# Fitting a minibinder to a HicB-like antitoxin

A histidine on one of the target's strands presents its ring to the binder, with a proline–glycine loop beside it and a helix nearby. The target is a bacterial HicB-like antitoxin domain-containing protein, and the binder is a 72-residue helical miniprotein.

Target: MKRKKKIKKNIFNYTVIFEPAKEGGFIIHVPALPGCHTQGETLDEAYQMAQDAIYGYIKTLQQMRKEVPIEVGDSIVARIPVKI

Starting binder: MFKRKEYRKFYRAIYKAIEEFAKNGSPEDFEDLVEELAKFLAEFLDEDPETAYVVAYGMANRVLDKARKAKQ

Co-folded model of the target and the binder:
């Protein structure tokens, strides 16, 4: 009798930048996916909207048989001060 | 450059249009909806037409899929 092994789902990880909007809420940027932006009223909403936007983007690329951008390795996000 | 765009207002309008299509639109008009959305997105995001189409299709299809499941 074969034991059924639990299969892990494929999880794609993308860096997401949350930018506070001047009118309140958040604007979302996904550096690895050109044009993949969204927004939300709260951080929790913005996070969920980002998951939806990324999902739709990737699924569309797969349906079109196009290459899906993958983040490789650890990315570093930094804020660099510049004196003017 | 990010702060010069009204992203939240723009995206709310896009999702509202898709939600209205989900309520009152015909499946035959889906491709026309996506093409129109892609034009707005290409200009707003300053992206090439192919990238804008991917964004528009993904947004529209995801919203419609969620609306369909909510009715079941």
């Amino acid at each position: 009798m074969k034991r059924k092994k639990k299969i892990k789902k494929n999880i794609f990880n993308y860096t997401v930048i949350f930018e506070p909007a001047k009118e309140g809420g958040f604007i979302i940027h996904v550096p690895a996916l050109p044009g993949c932006h969204t927004q939300g009223e709260t951080l929790d909403e913005a996070y969920q909207m980002a998951q939806d936007a990324i999902y739709g983007y990737i699924k569309t690329l797969q349906q079109m048989r196009k290459e899906v951008p993958i983040e490789v390795g650890d990315s570093i996000v930094a804020r660099i001060p510049v004196k003017i | 450059m990010f702060k010069r765009k009204e992203y939240r207002k723009f995206y709310r309008a896009i999702y509202k249009a898709i939600e209205e299509f989900a309520k009152n639109g015909s499946p035959e008009d889906f491709e026309d909806l996506v093409e129109e959305l892609a034009k707005f997105l290409a200009e707003f995001l300053d992206e090439d037409p192919e990238t804008a189409y991917v964004v528009a299709y993904g947004m529209a299809n995801r919203v419609l899929d969620k609306a369909r499941k909510a009715k079941q």

All structures and binding effects here are computed, not observed. Each candidate is compared with the parent sequence, the best design up to that point, which changes only when edits are kept.

## The target's loop and charged rim

Q: Binder Glu47, in a loop, rests against target Gly35. What does E47A do?

A: Predicted affinity falls, and the edit is dropped. The binder cannot be placed reliably, so contacts offer no explanation.

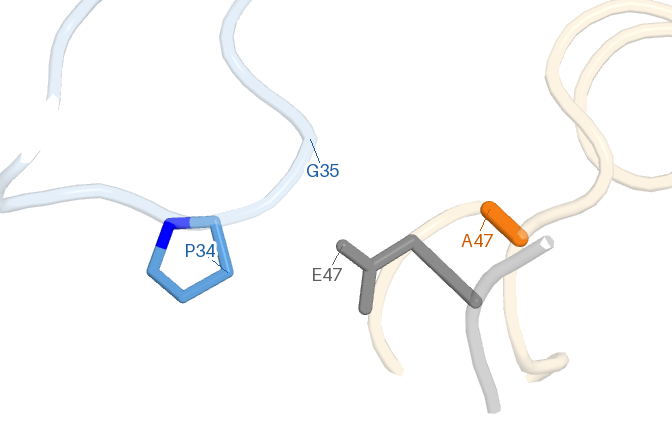
E47A near target Pro34 and Gly35, with the old side chain gray, the new one orange and target residues blue. Only one of the repeated predictions is pictured each time, with dashes for its possible hydrogen bonds; the text goes by what most predictions agree on, which may be fewer bonds.

Q: Arg8, on the binder's first helix, touches target Ala21 and Glu23, hydrogen-bonds to Gln39 and the Gly24 backbone, and forms a salt bridge with Glu41. How does R8K fare?

A: It scores about level, so the parent sequence stays. Lysine loses the Ala21 contact and Gln39 hydrogen bond, but the surviving Gly24 bond and salt bridge may suffice here.

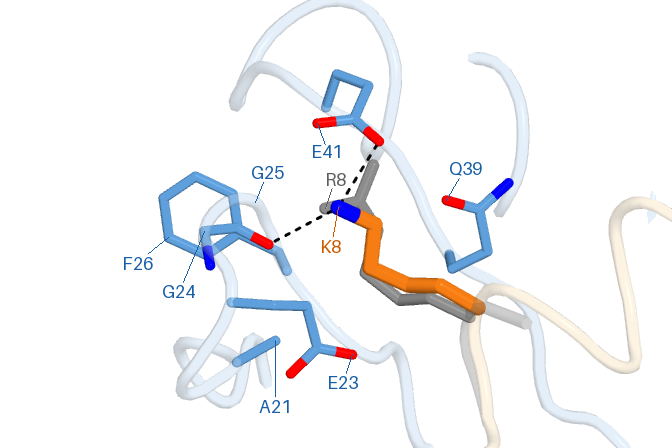
R8K among target Ala21, Glu23, Gly24, Gln39 and Glu41.

Q: Val55, on the binder's third helix, meets target Gly35 and Tyr57. What follows from V55K?

A: The candidate is predicted to bind more weakly, with no dependable pose. A long, charged side chain probably fits this space poorly.

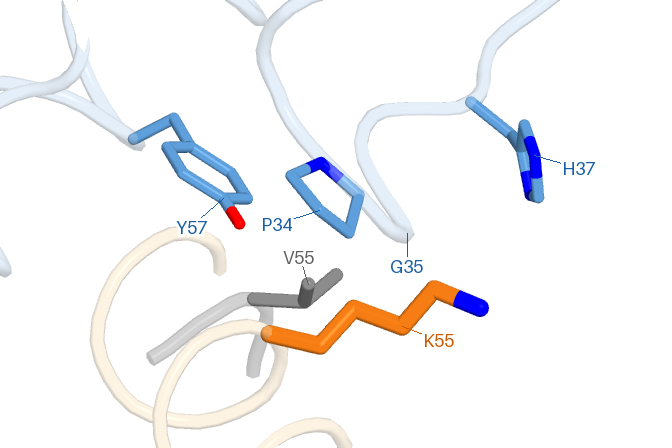
V55K beside target Gly35 and Tyr57.

Q: On the same helix, binder Glu50 forms a salt bridge with target Lys66. What about E50K?

A: It scores below the parent sequence. Its placement is uncertain, but trading attraction for repulsion is a plausible cause.

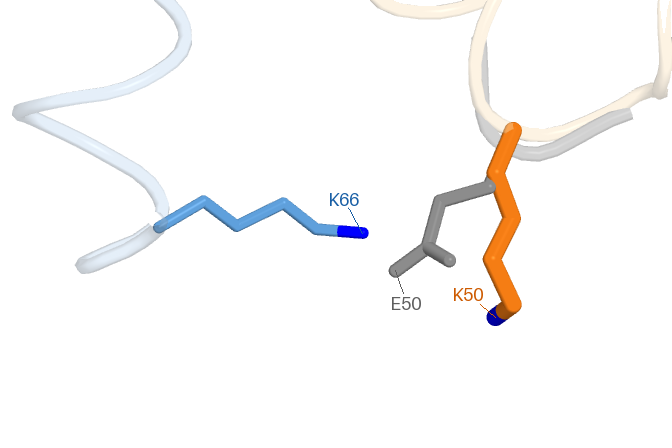
E50K opposite target Lys66.

## Around target His37 and Thr60

Q: Tyr7, on the binder's first helix, lies against target Ile27 and His37. What happens with Y7F?

A: Predicted affinity rises sharply, and Y7F is kept. Phenylalanine retains those contacts and adds target Thr38 and Gln39, while binder Arg4 reaches target Ile27. Without a hydroxyl that prefers water, the ring may settle more easily onto the strands.

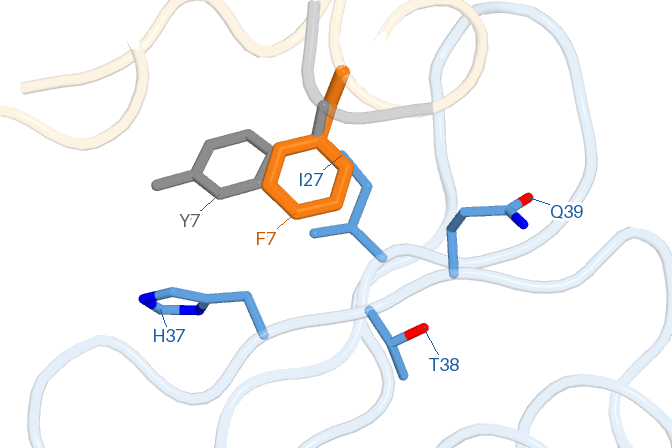
Y7F with target Ile27, His37, Thr38 and Gln39.

Q: One turn along, binder Tyr11 covers target His37, Thr38 and Gln39. How does Y11D compare?

A: It scores far below the parent sequence. Aspartate hydrogen-bonds to Gln39 but leaves His37 and Thr38, and binder Arg4 loses its salt bridge to target Glu19. A small acid apparently cannot replace the ring's broad surface.

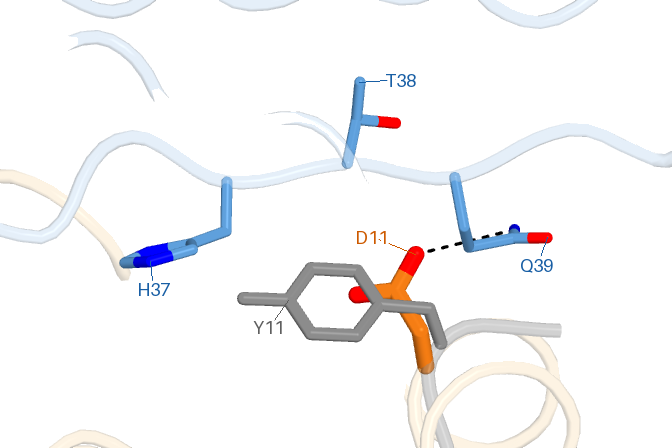
Y11D facing target His37, Thr38 and Gln39.

Q: Gly58, on the binder's third helix, hydrogen-bonds through its backbone to target Thr60. What does G58N change?

A: The candidate is predicted to bind much more weakly. Asparagine bonds to the target Ala53 backbone and presses on Gly56 and Tyr57, but the Thr60 bond disappears. A side chain here probably disturbs the helices' close approach.

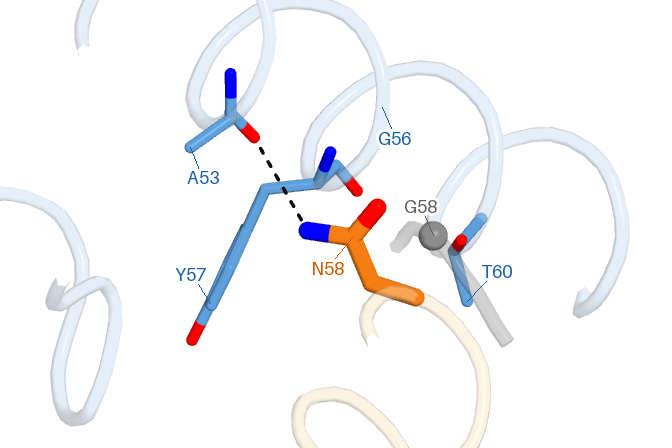
G58N against target Ala53, Gly56, Tyr57 and Thr60.

Q: Leu45, on the binder's second helix, contacts target Gly35 and His37. What is the effect of L45F?

A: Predicted affinity falls steeply, and no reliable arrangement emerges. The rigid ring may be too bulky for leucine's place.

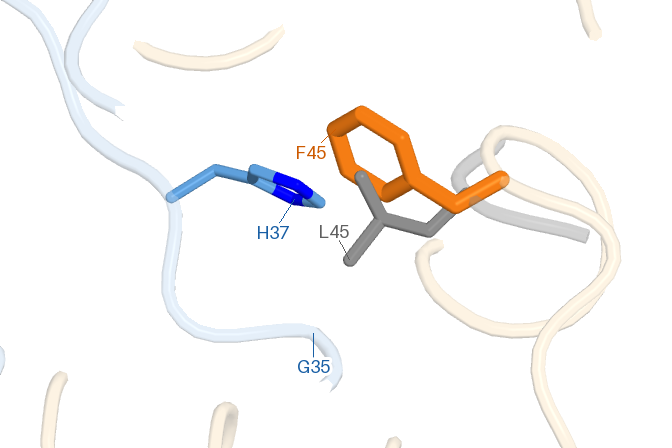
L45F next to target Gly35 and His37.

## The contacts at target Glu41 and Gly35

Q: Binder Arg8 still bonds to target Gly24, Gln39 and Glu41. How does R8K fare with Phe7 present?

A: This time it scores below the parent sequence. Lysine again gives up Ala21 and the Gln39 hydrogen bond, and a new salt bridge from binder Arg12 to Glu41 seemingly does not compensate. An edit's effect can depend on its neighbours.

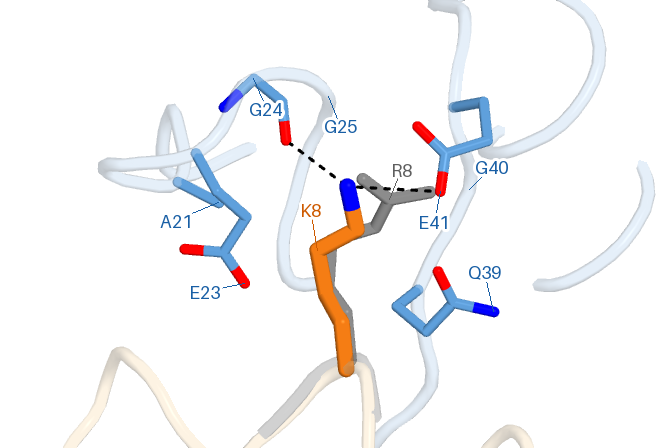
R8K with target Ala21, Gly24, Gln39 and Glu41.

Q: Binder Glu47 touches target Gly35. What does the charge reversal E47R bring?

A: A large fall in predicted affinity. Arginine contacts target Pro34 instead, and binder Arg4 leaves target Ile27. These shifts do not clearly explain so large a loss.

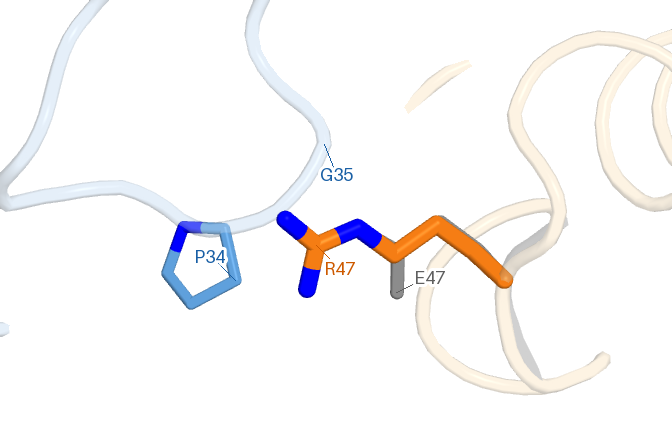
E47R beside target Pro34 and Gly35.

## The binder's third helix

Q: Binder Val54 sits against target Tyr57, Thr60, Leu61 and Met64, while binder Asn61 grazes target Gln63. What comes of V54I + N61L?

A: The pair is predicted to bind more tightly and is carried forward. Ile54 keeps valine's partners, Leu61 brushes target Lys59, Thr60 and Gln63, and binder Tyr57 gains a hydrogen bond to Gln63. Extra nonpolar surface may help, though neither edit can be credited alone.

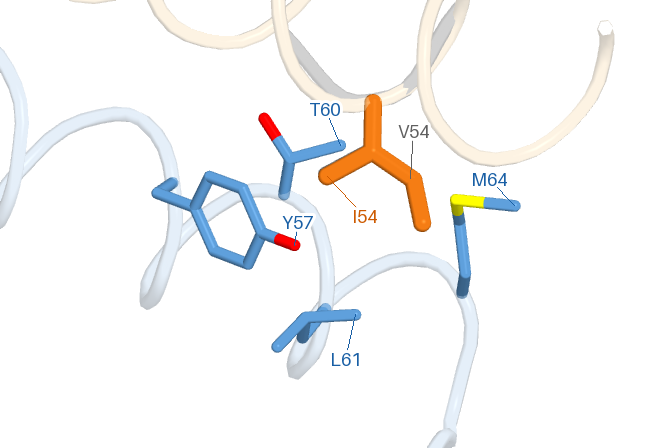
V54I against target Tyr57, Thr60, Leu61 and Met64.

Q: Binder Arg62 lies along target Tyr55 and forms a salt bridge with Asp52. How does R62L do?

A: It scores far below the parent sequence. Leucine still touches Asp52, but loses Tyr55 and the charge pairing, which likely accounts for the drop.

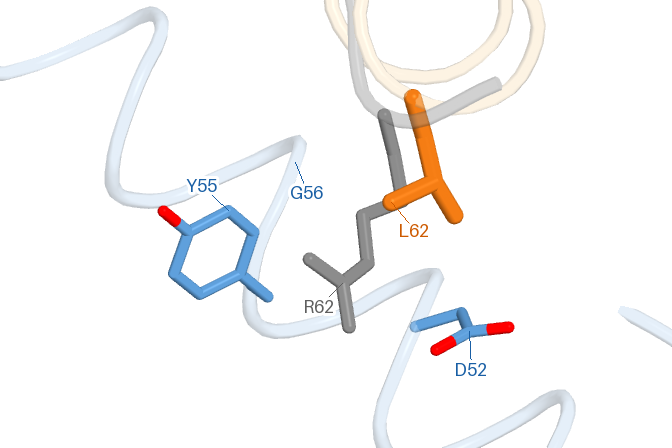
R62L near target Asp52 and Tyr55.

Q: Binder Phe2, in the N-terminal loop, has no lasting target contact, and binder Thr51 meets target Pro34. What about F2M + T51S?

A: Predicted affinity falls a long way. Met2 also lacks steady contact, and Ser51 only skims Pro34. Binder Leu45 loses target His37, and binder Ile54 loses target Met64. Threonine's methyl may matter, but the edits are not tested separately.

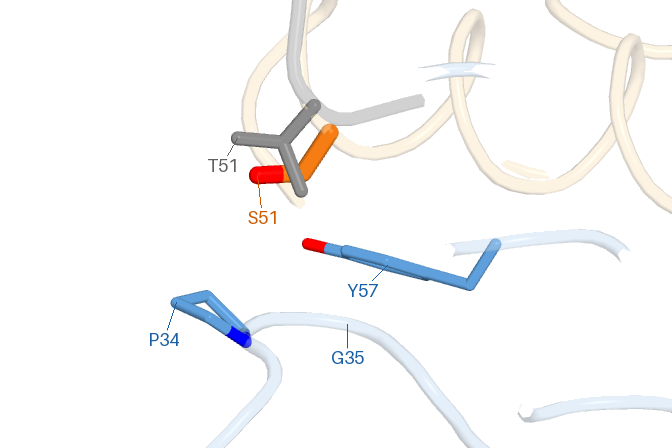
T51S beside target Pro34, Gly35 and Tyr57.

## The target's strands and adjoining loop

Q: Binder Tyr11 now rests on target His37 and Thr38. What does Y11E do?

A: The candidate is predicted to bind far more weakly. Glutamate hydrogen-bonds to Thr38 and Gln39 but leaves His37, and binder Phe7 loses target Ile27. As with aspartate, polar bonds seem a poor substitute for the ring.

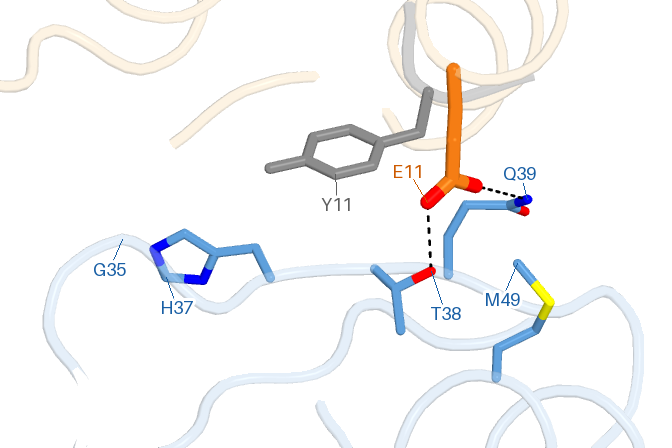
Y11E facing target His37, Thr38 and Gln39.

Q: Binder Glu47 remains against target Gly35. What happens with the shorter acid of E47D?

A: Predicted affinity falls. Aspartate hardly reaches Gly35, suggesting that charge alone is not enough here.

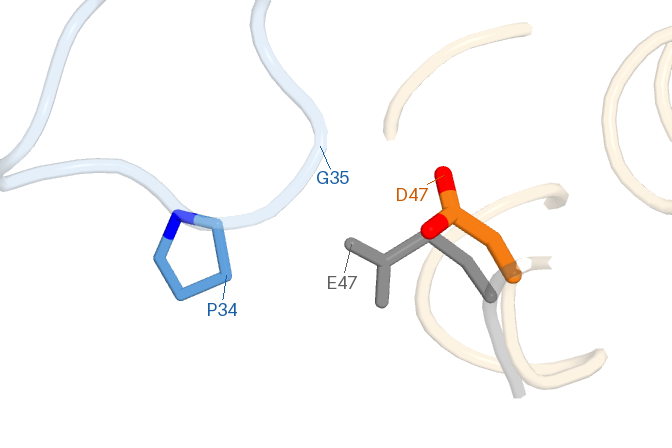
E47D near target Pro34 and Gly35.

Q: Binder Arg8 touches target Ala21 and bonds to Gly24, Gln39 and Glu41. How does R8T compare?

A: It scores far lower. Threonine only touches Gln39, and probably lacks both the reach and the charge to hold this polar patch.

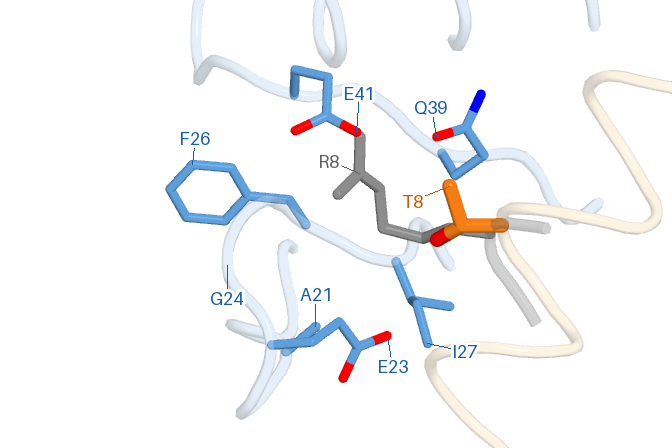
R8T among target Ala21, Gly24, Gln39 and Glu41.

## The third helix and N-terminal loop

Q: On the binder, Tyr57 touches target Thr60 and hydrogen-bonds to Gln63, while Gly58 bonds to Thr60. What follows from Y57E + G58R?

A: Predicted affinity falls heavily, and the binder has no trustworthy placement. Crowding at position 58 would agree with G58N, but losing the tyrosine could also contribute.

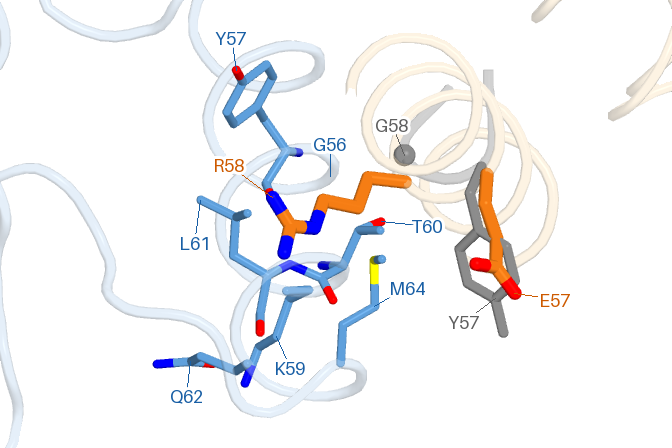
Y57E + G58R laid onto the parent sequence's pose, near target Gly56, Tyr57 and Thr60.

Q: Binder Val55 contacts target Gly35 and Tyr57. What is the result of V55A?

A: It scores above the parent sequence and is kept. Alanine touches both only lightly, binder Glu47 leaves Gly35, and binder Tyr57 loses its bond to target Gln63. Contacts do not explain the gain, though alanine may relieve crowding or stabilize the helix.

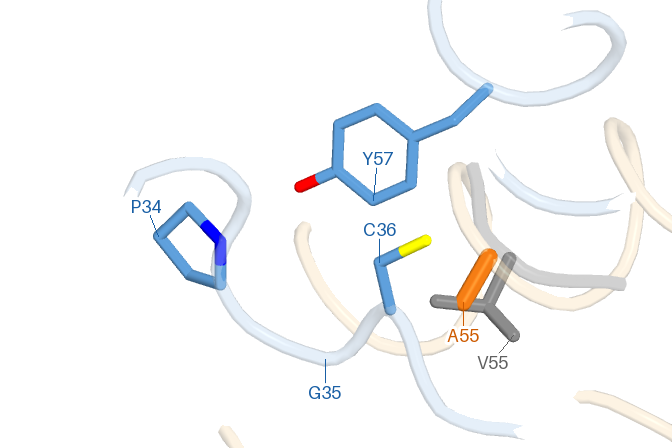
V55A beside target Pro34, Gly35 and Tyr57.

Q: Binder Arg4 forms a salt bridge with target Glu19, and binder Arg62 meets target Asp52 and Tyr55. How does R4T + R62L fare?

A: The pair is predicted to bind more weakly and is dropped. Thr4 makes no steady contact, and Leu62 only touches Asp52. The lost salt bridges are a likely cause, though Arg4's share is unknown.

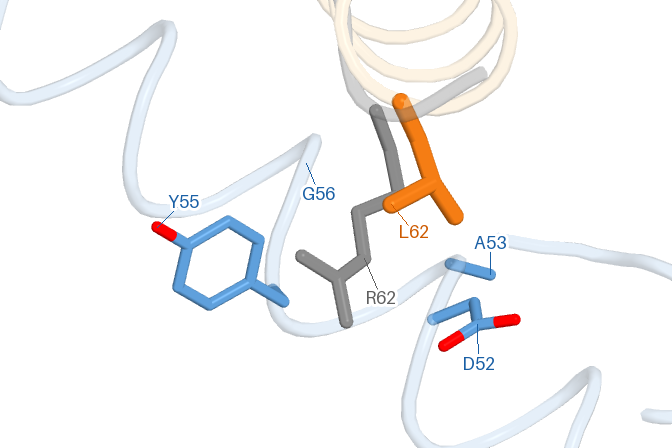
R62L near target Asp52, Ala53 and Tyr55.

## The interface as a whole

The best design carries Y7F + V54I + N61L + V55A. It scores far above the start, and its modelled interface is confident.

Final binder: MFKRKEFRKFYRAIYKAIEEFAKNGSPEDFEDLVEELAKFLAEFLDEDPETAYIAAYGMALRVLDKARKAKQ

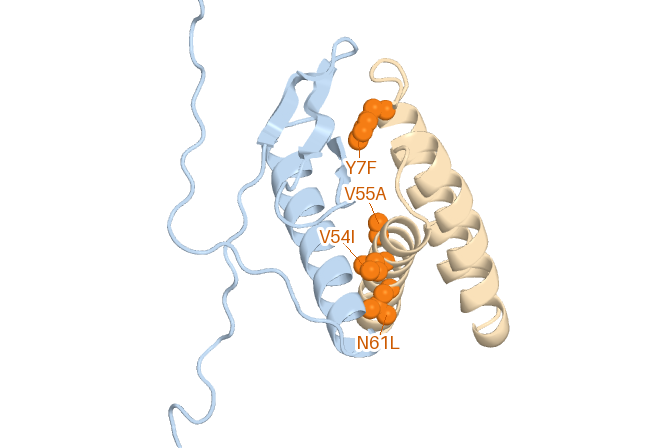
The final complex, with the target pale blue, the binder pale orange and the changed side chains as orange spheres.

Over the target's Ile27, His37 and Thr38, the predictions favor aromatic rings: phenylalanine at binder position 7 and tyrosine at 11, with leucine at 45 alongside. Against the target helix, they favor isoleucine at binder position 54 together with leucine at 61, and very small residues between them, alanine at 55 and glycine at 58.

Around the rim, they favor complementary charges: binder Arg8 for target Glu41, binder Arg62 for target Asp52, and binder Glu50 for target Lys66. Binder Glu47 outscores every replacement tried, for reasons that remain unclear.

The changes to avoid, by these predictions, are acids at binder position 11, added bulk at 45, 55 or 58, positive charge at 47 or 50, and short, uncharged side chains at 8 or 62.